The target is a YopX protein domain-containing protein. Its binding site consists mainly of strands and neighbouring loops, where hydrophobic side chains lie among charged ones.

Target sequence: MFQIPEFRVWDNRYDKMFYVNKRNPNIYLAFSSNGWSLEETDTSCLITTSYRKEDSALMRATDQVYTAEDGYMGDTIFEGDVVKQRTELIAGDPFLTTDITGVVVMLEGEWVIDTGMTAKPLFSEIAINEKCGNVFEHRDIWDDLYDRYVQLNKEKD

Starting design, an 85-residue minibinder: GRVEIEAKFDKEDNRLKIIVEVDDDKYVFDINLDDDDIFDDDGTYEIRLDDDRGYVLRIKEKDNHFRLEFFNDDGELVDKQYVYR

In silico complex, binder last:
Amino acid sequence: MFQIPEFRVWDNRYDKMFYVNKRNPNIYLAFSSNGWSLEETDTSCLITTSYRKEDSALMRATDQVYTAEDGYMGDTIFEGDVVKQRTELIAGDPFLTTDITGVVVMLEGEWVIDTGMTAKPLFSEIAINEKCGNVFEHRDIWDDLYDRYVQLNKEKD
Amino acid sequence: GRVEIEAKFDKEDNRLKIIVEVDDDKYVFDINLDDDDIFDDDGTYEIRLDDDRGYVLRIKEKDNHFRLEFFNDDGELVDKQYVYR
């Protein structure tokens, strides 16, 4: 079954993250050969567009969710999220773990956690992914990863 | 089996430093990228970690990063990591 991808949009002028999903029916994304725009549903009034690329960013949901403590599905992981991934080197020993923290980006066709120096696949059967915010809403904490994320997106243009 | 790759690129020395842990075994590599052409025409360098077990670490050179791939004794890719220049 084909599912419609979920997106979110950051806008510097509004200083706000807009989640484009069924819970927010008052906004929608429009795509064309020229790019994308975020608009109000009833009026089609423009909120922001891809033409303002230094002031806005479009982010895709990944196919992964955060690890929930109760074993249930956690929140969806989005591009631009900051993720701390812990990997147990010896099963069942919490003192023999490694972790990395990085921003979620696409590399070679897969979602990775990019630390600026290395990147590891977001999906791993033996890893725990923890939510540490995102580079836009928490830029004051993750300023280096924000700069990394913005640089990576400029290189793809 | 449990596999973990840790790696970094030392820009000052132009060296790729890799640690591969397989269960209780640890393999350490320190590759001088200034020395001889270690990558083949496709940008690949393969290292056999242990002749007895058939483990292979494959390194793919890209413009701005390296892709590190670990293959078990069945030839299956079981771990992957990227290191930026």

All structures and changes in binding described here come from computation, not measurement. Mutations are always in the binder.

## Mutant 1

What follows from Phe9→Leu, Glu21→Asp, Tyr82→Lys and Val83→Met? On the binder's last strand, Tyr82 lies against target Leu107, Glu108, Val112 and Ala119 and hydrogen-bonds to Glu110, while Val83 rests on target Thr118. Glu21 grazes target Leu89, and Phe9 has no stable contact.

The mutant ranks far below the start, and the model cannot place it reliably. Losing the well-packed tyrosine is a plausible cause, though the mutations are not tested separately.

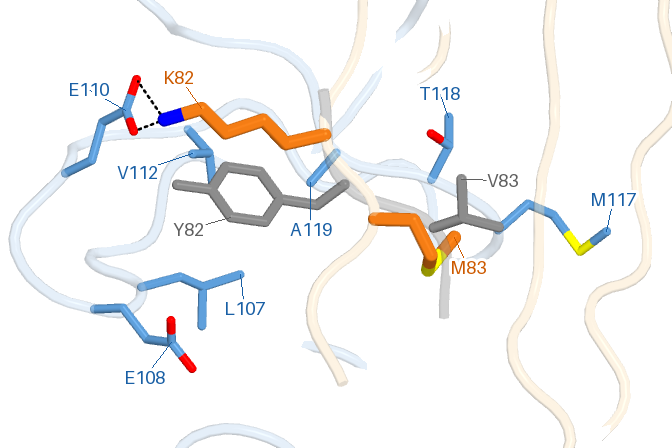
Tyr82→Lys and Val83→Met (old side chains gray, new orange) with target residues in blue, including Leu107, Glu110 and Thr118. Here and below, any dashes link polar atoms that lie close in one sampled model; a bond that most other predictions lack is treated as absent in the text.

## Mutant 2

Does Asn64→Lys matter, at a loop position with no lasting target contact?

The ranking is essentially unchanged, and the start remains the working design. Lys64 forms a salt bridge with target Glu155, perhaps too exposed to water to add much.

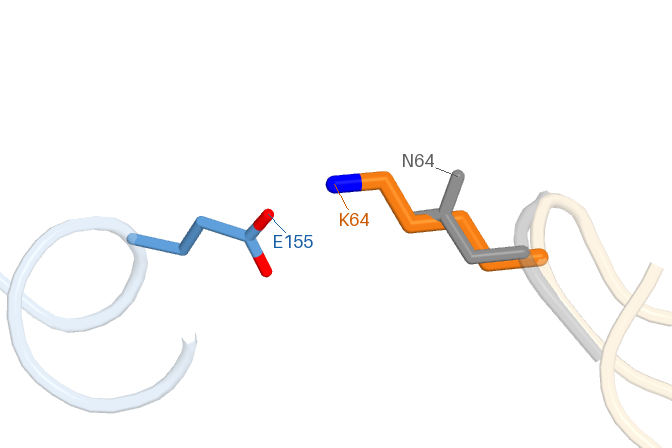
Asn64→Lys with target Glu155.

## Mutant 3

What about Leu77→Val, which shortens another loop residue lacking a steady target partner?

It scores about level with the working design and is not kept. Val77 also makes no stable contact, which probably explains this, although binder Glu4 now meets target Thr98.

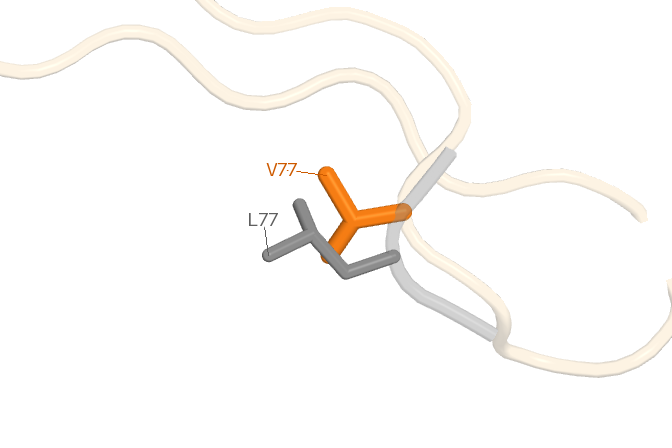
Leu77→Val, with no target residue near enough to draw.

## Mutant 4

How do Glu4→Asp, Glu21→Arg, Asp24→Thr and Lys80→Arg fare? Glu4 touches target Leu89 and pairs with Lys120, while Lys80 pairs with target Glu110 and touches Pro121. Glu21 only brushes target Leu89, and Asp24 has no steady partner.

The modelled interface improves, and this becomes the working design. Asp4 and Arg80 preserve the salt bridges, Arg21 lies against target Leu89, and Thr24 grazes target Ile90. Binder Arg2 gains target Ala91, though some packing on target Leu107 and Glu108 is lost. Better coverage of the hydrophobic loop around Leu89 may help, but no single mutation can be credited.

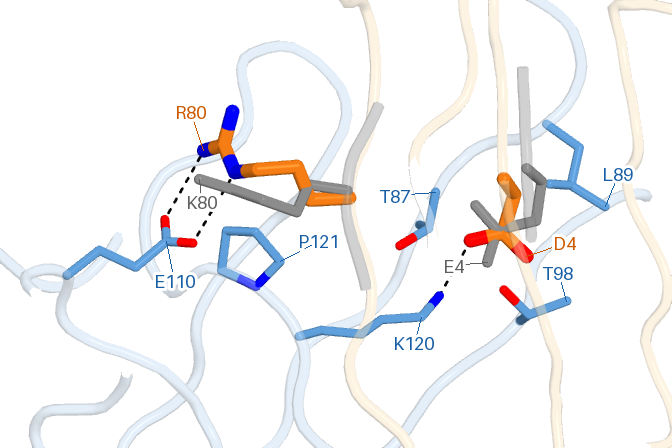
Glu4→Asp and Lys80→Arg with target Leu89, Glu110, Lys120 and Pro121.

## Mutant 5

What do Asp4→Glu, Arg21→Ile, Lys62→Gln and His65→Asn do? Asp4 pairs with target Lys120 and, like Arg21, touches target Leu89. His65 packs against and hydrogen-bonds to target Glu108, which Lys62 scarcely reaches.

This mutant scores far below the working design. Glu4 and Ile21 keep those positions' contacts, and Gln62 hydrogen-bonds to target Glu108, but Asn65 loses touch with it. The missing histidine may be responsible, along with packing lost by binder Arg2 and Arg80.

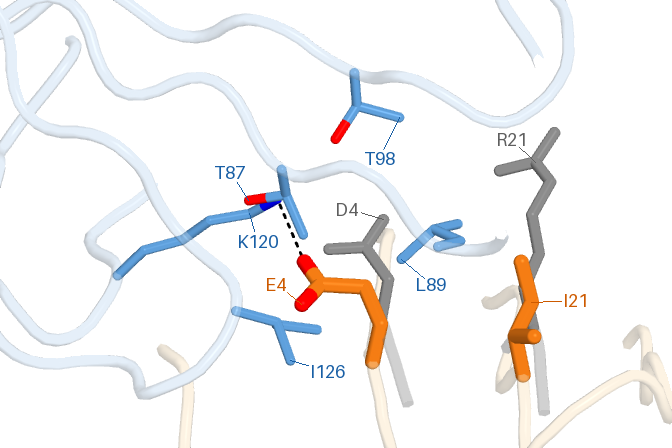
Asp4→Glu and Arg21→Ile with target Leu89, Thr98 and Lys120.

## Mutant 6

Where do Ala7→Asp, Arg21→Val, His65→Asn and Arg67→Lys lead? Ala7 skims target Thr118, Arg21 rests on target Leu89, and both His65 and Arg67 engage target Glu108.

By the model, binding becomes much less likely. Lys67 retains a salt bridge, Val21 moves to target Leu96, and Asp7 still hardly touches. Asn65 again has no stable contact, suggesting that asparagine cannot replace the histidine ring, though other mutations accompany it both times.

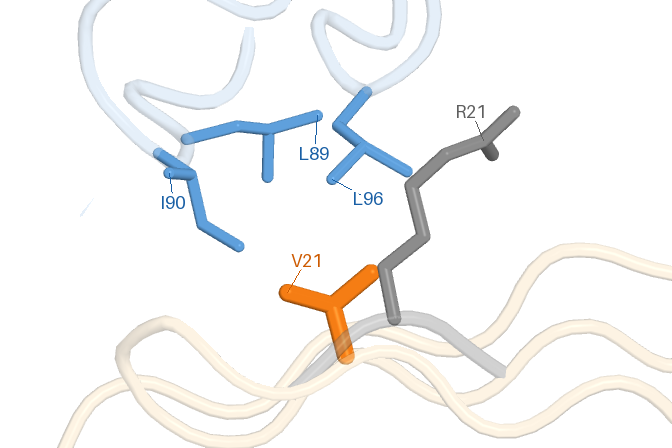
Arg21→Val with target Leu89, Ile90 and Leu96.

## Mutant 7

What is the effect of Ile5→Arg, Lys62→Leu, Arg80→Met and Tyr84→Leu? Ile5's backbone hydrogen-bonds to target Lys120, Lys62 grazes target Glu108, and Arg80 pairs with target Glu110. Tyr84 hydrogen-bonds to target Asp114 and nestles against Met117, Thr118, Ala119 and Arg148.

The modelled interface deteriorates sharply. The binder shifts, Arg5 sits near the likewise positive target Lys120, and Leu62 has no steady contact. Met80 loses the salt bridge, and Leu84 loses target Asp114 and Arg148. Repulsion and lost polar bonds probably add up.

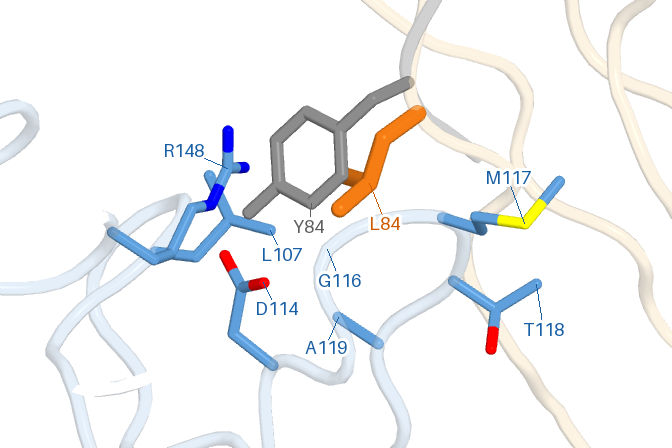
Tyr84→Leu with target Asp114, Met117 and Arg148.

## Mutant 8

What does Ala7→Leu do alone, where the first strand just reaches target Thr118?

It ranks lower than the working design. Leu7 touches that threonine just as lightly, so the contacts do not explain the result.

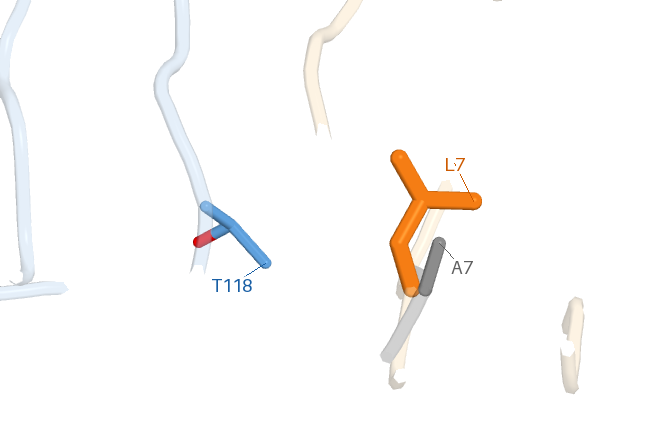
Ala7→Leu with target Thr118.

## Mutant 9

How does the model judge Arg2→Lys, Arg21→Asp, Asp23→Glu and Val83→Ala? Arg2 hydrogen-bonds to the backbone of target Glu88 and lies along Leu89, Ala91 and Ile126. Arg21 and, faintly, Asp23 touch target Leu89, while Val83 covers target Thr118.

The mutant scores below the working design. Lys2 bonds to the backbone of target Leu89 instead and loses Ala91, Ala83 makes only glancing contact, and Asp21 and Glu23 keep their predecessors' contacts. Thinner packing may account for the drop.

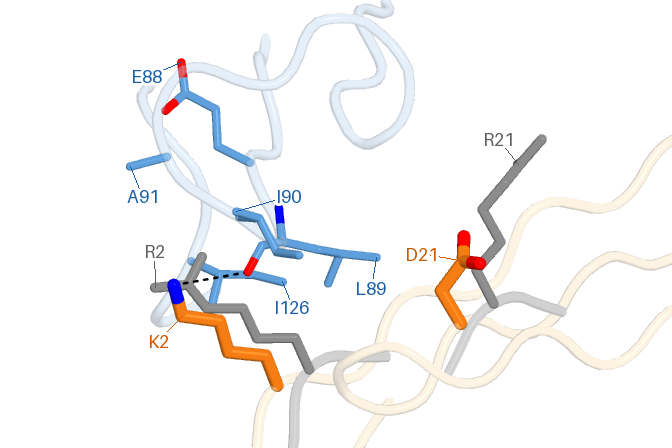
Arg2→Lys and Arg21→Asp with target Glu88, Leu89, Ala91 and Ile126.

## Mutant 10

What comes of Ile5→Thr, Glu6→Met, Ala7→Glu and Tyr84→Val? Ile5 bonds through its backbone to target Lys120, Glu6 and Ala7 brush target Thr98 and Thr118 respectively, and Tyr84 bonds to target Asp114.

The design ranks far lower. Glu7 settles against target Thr118, but Thr5 and Met6 disengage, Val84 cannot reach target Asp114, and binder Arg2 loses its hydrogen bond. Losses on both the first and last strands likely contribute.

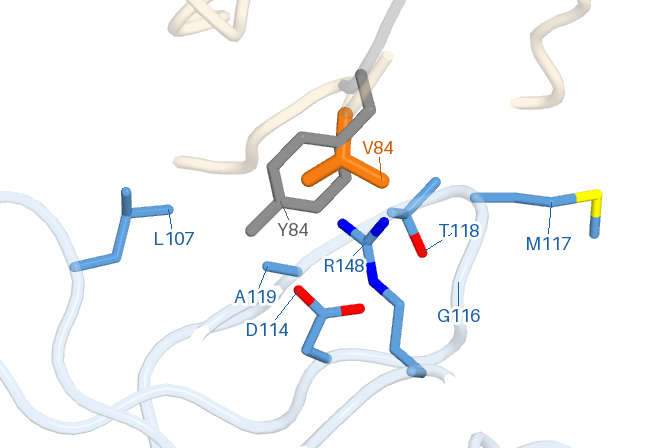
Tyr84→Val with target Asp114, Gly116, Met117 and Arg148.

## Mutant 11

And Glu6→Ser, Ala7→Tyr, Thr24→Phe and Tyr84→Gln? The first three original residues lightly touch target Thr98, Thr118 and Ile90 respectively, while Tyr84 spans target Asp114, Ala119 and Arg148.

This mutant is much less likely to bind, by the model. Ser6 and Phe24 lack stable contacts, and Tyr7 leans on target Thr118. Gln84 keeps the hydrogen bond to target Asp114 but loses packing against Asp114, Ala119 and Arg148, hinting that the ring matters as well as the bond.

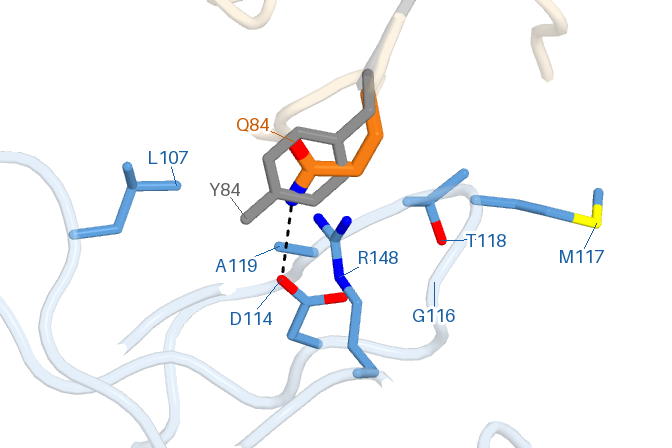
Tyr84→Gln with target Asp114, Ala119 and Arg148.

## Mutant 12

What happens with Arg2→Glu, Glu6→Lys, Arg21→Leu and Tyr82→Phe? Both arginines touch target Leu89, Glu6 skims target Thr98, and Tyr82 hydrogen-bonds to target Glu110.

The modelled interface deteriorates. Lys6 and Leu21 gain contact with target Phe95, but Glu2 retains only target Ile126. Phe82 preserves the ring's packing without the bond to target Glu110. The losses at binder positions 2 and 82 may outweigh the gains.

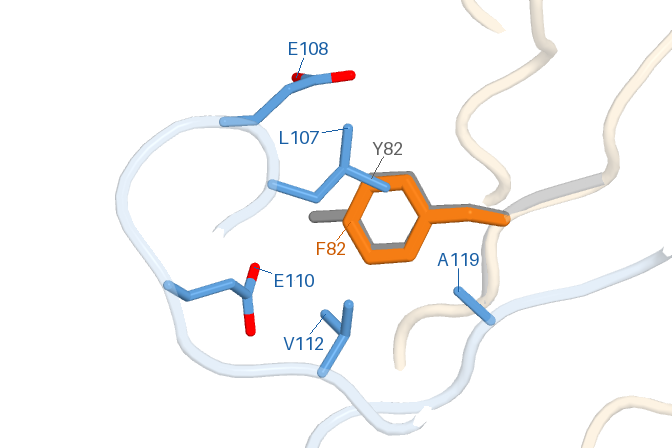
Tyr82→Phe with target Leu107, Glu110 and Val112.

## Mutant 13

How does Tyr84→Leu fare by itself, replacing the ring that contacts target Asp114, Ala119 and Arg148?

It scores below the working design. Leu84 keeps the backbone bond to target Met117 but loses those three partners. This isolates the tyrosine's value, which probably comes from its reach, flat ring and hydroxyl.

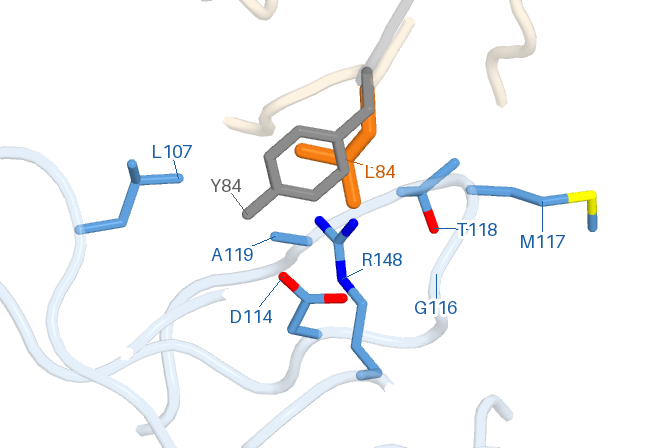
Tyr84→Leu with target Asp114, Met117, Ala119 and Arg148.

## Mutant 14

What does Gln81→Ala do, trimming a last-strand side chain that rests against target Lys120?

The mutant ranks higher and becomes the working design. Ala81 only grazes target Ala119 and Lys120, while binder Asp79 gains a salt bridge to that lysine. The smaller side chain may leave room for the pair to form.

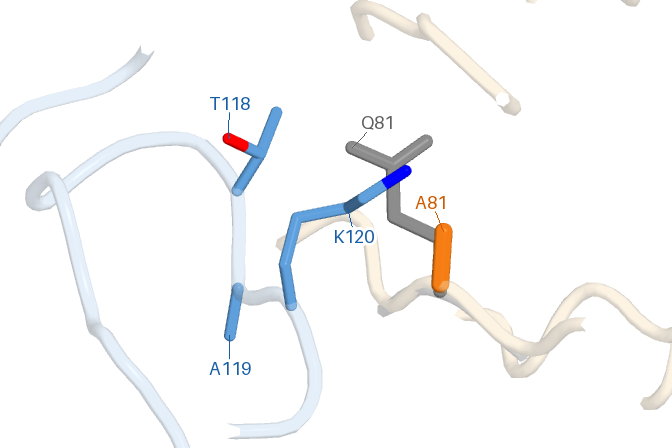
Gln81→Ala with target Thr118, Ala119 and Lys120.

## Mutant 15

What results from Arg2→Leu, Arg21→Val, Ala81→Asp and Tyr84→Ile? The arginines cover target Leu89, Ala81 lies just beside target Lys120, and Tyr84 bonds to target Asp114.

It scores far below the working design. Asp81 takes over the salt bridge to target Lys120 from binder Asp79, and Val21 adds target Leu96. Leu2 hardly touches the target, and Ile84 loses target Asp114, Ala119 and Arg148. An exchanged salt bridge probably cannot offset these losses.

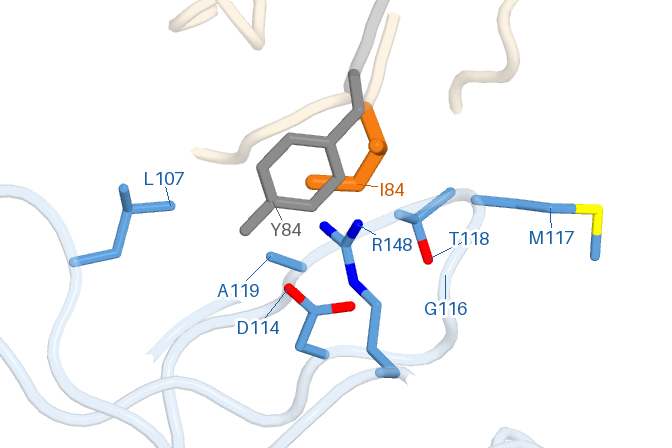
Tyr84→Ile with target Asp114, Met117 and Arg148.

## What the target wants

The best design overall is mutant 14, which carries Glu4→Asp, Glu21→Arg, Asp24→Thr, Lys80→Arg and Gln81→Ala. It ranks above the start, with a confidently predicted interface.

Final sequence: GRVDIEAKFDKEDNRLKIIVRVDTDKYVFDINLDDDDIFDDDGTYEIRLDDDRGYVLRIKEKDNHFRLEFFNDDGELVDRAYVYR

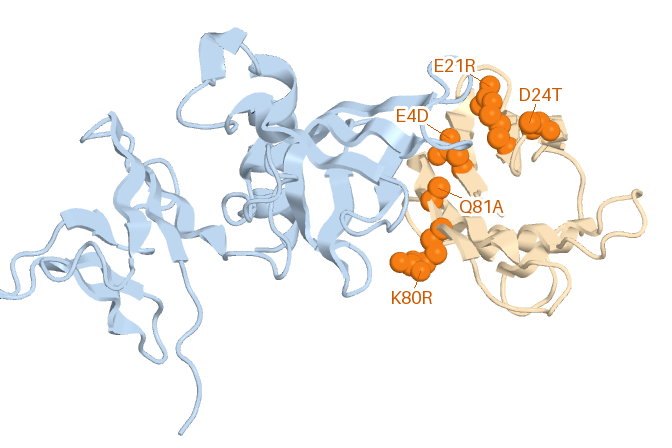
The final complex, with the target pale blue, the binder pale orange and side chains that differ from the start as orange spheres.

The predictions favor a binder strand that pairs with the backbone of target Met117 and Ala119 and presents tyrosines at positions 82 and 84. Their rings pack while their hydroxyls reach target Glu110 and Asp114. The evidence is firmest for Tyr84, the only one of the two mutated alone. Nearby, the model prefers a small alanine at binder position 81, and Val83 covers target Thr118.

Around that strand, the favored design complements the target's charges: His65 and Arg67 meet target Glu108, Arg80 meets target Glu110, and Asp4 and Asp79 meet target Lys120. The long side chains of Arg2 and Arg21 cover target Leu89. These preferences rest on contacts and combined mutations, so they are less certain.

The predictions argue against aliphatic residues at binder position 84 and leucine at 7. More tentatively, they disfavor glutamine at 84, lysine at 82, asparagine at 65, a positive charge at 5 and replacement of Arg2.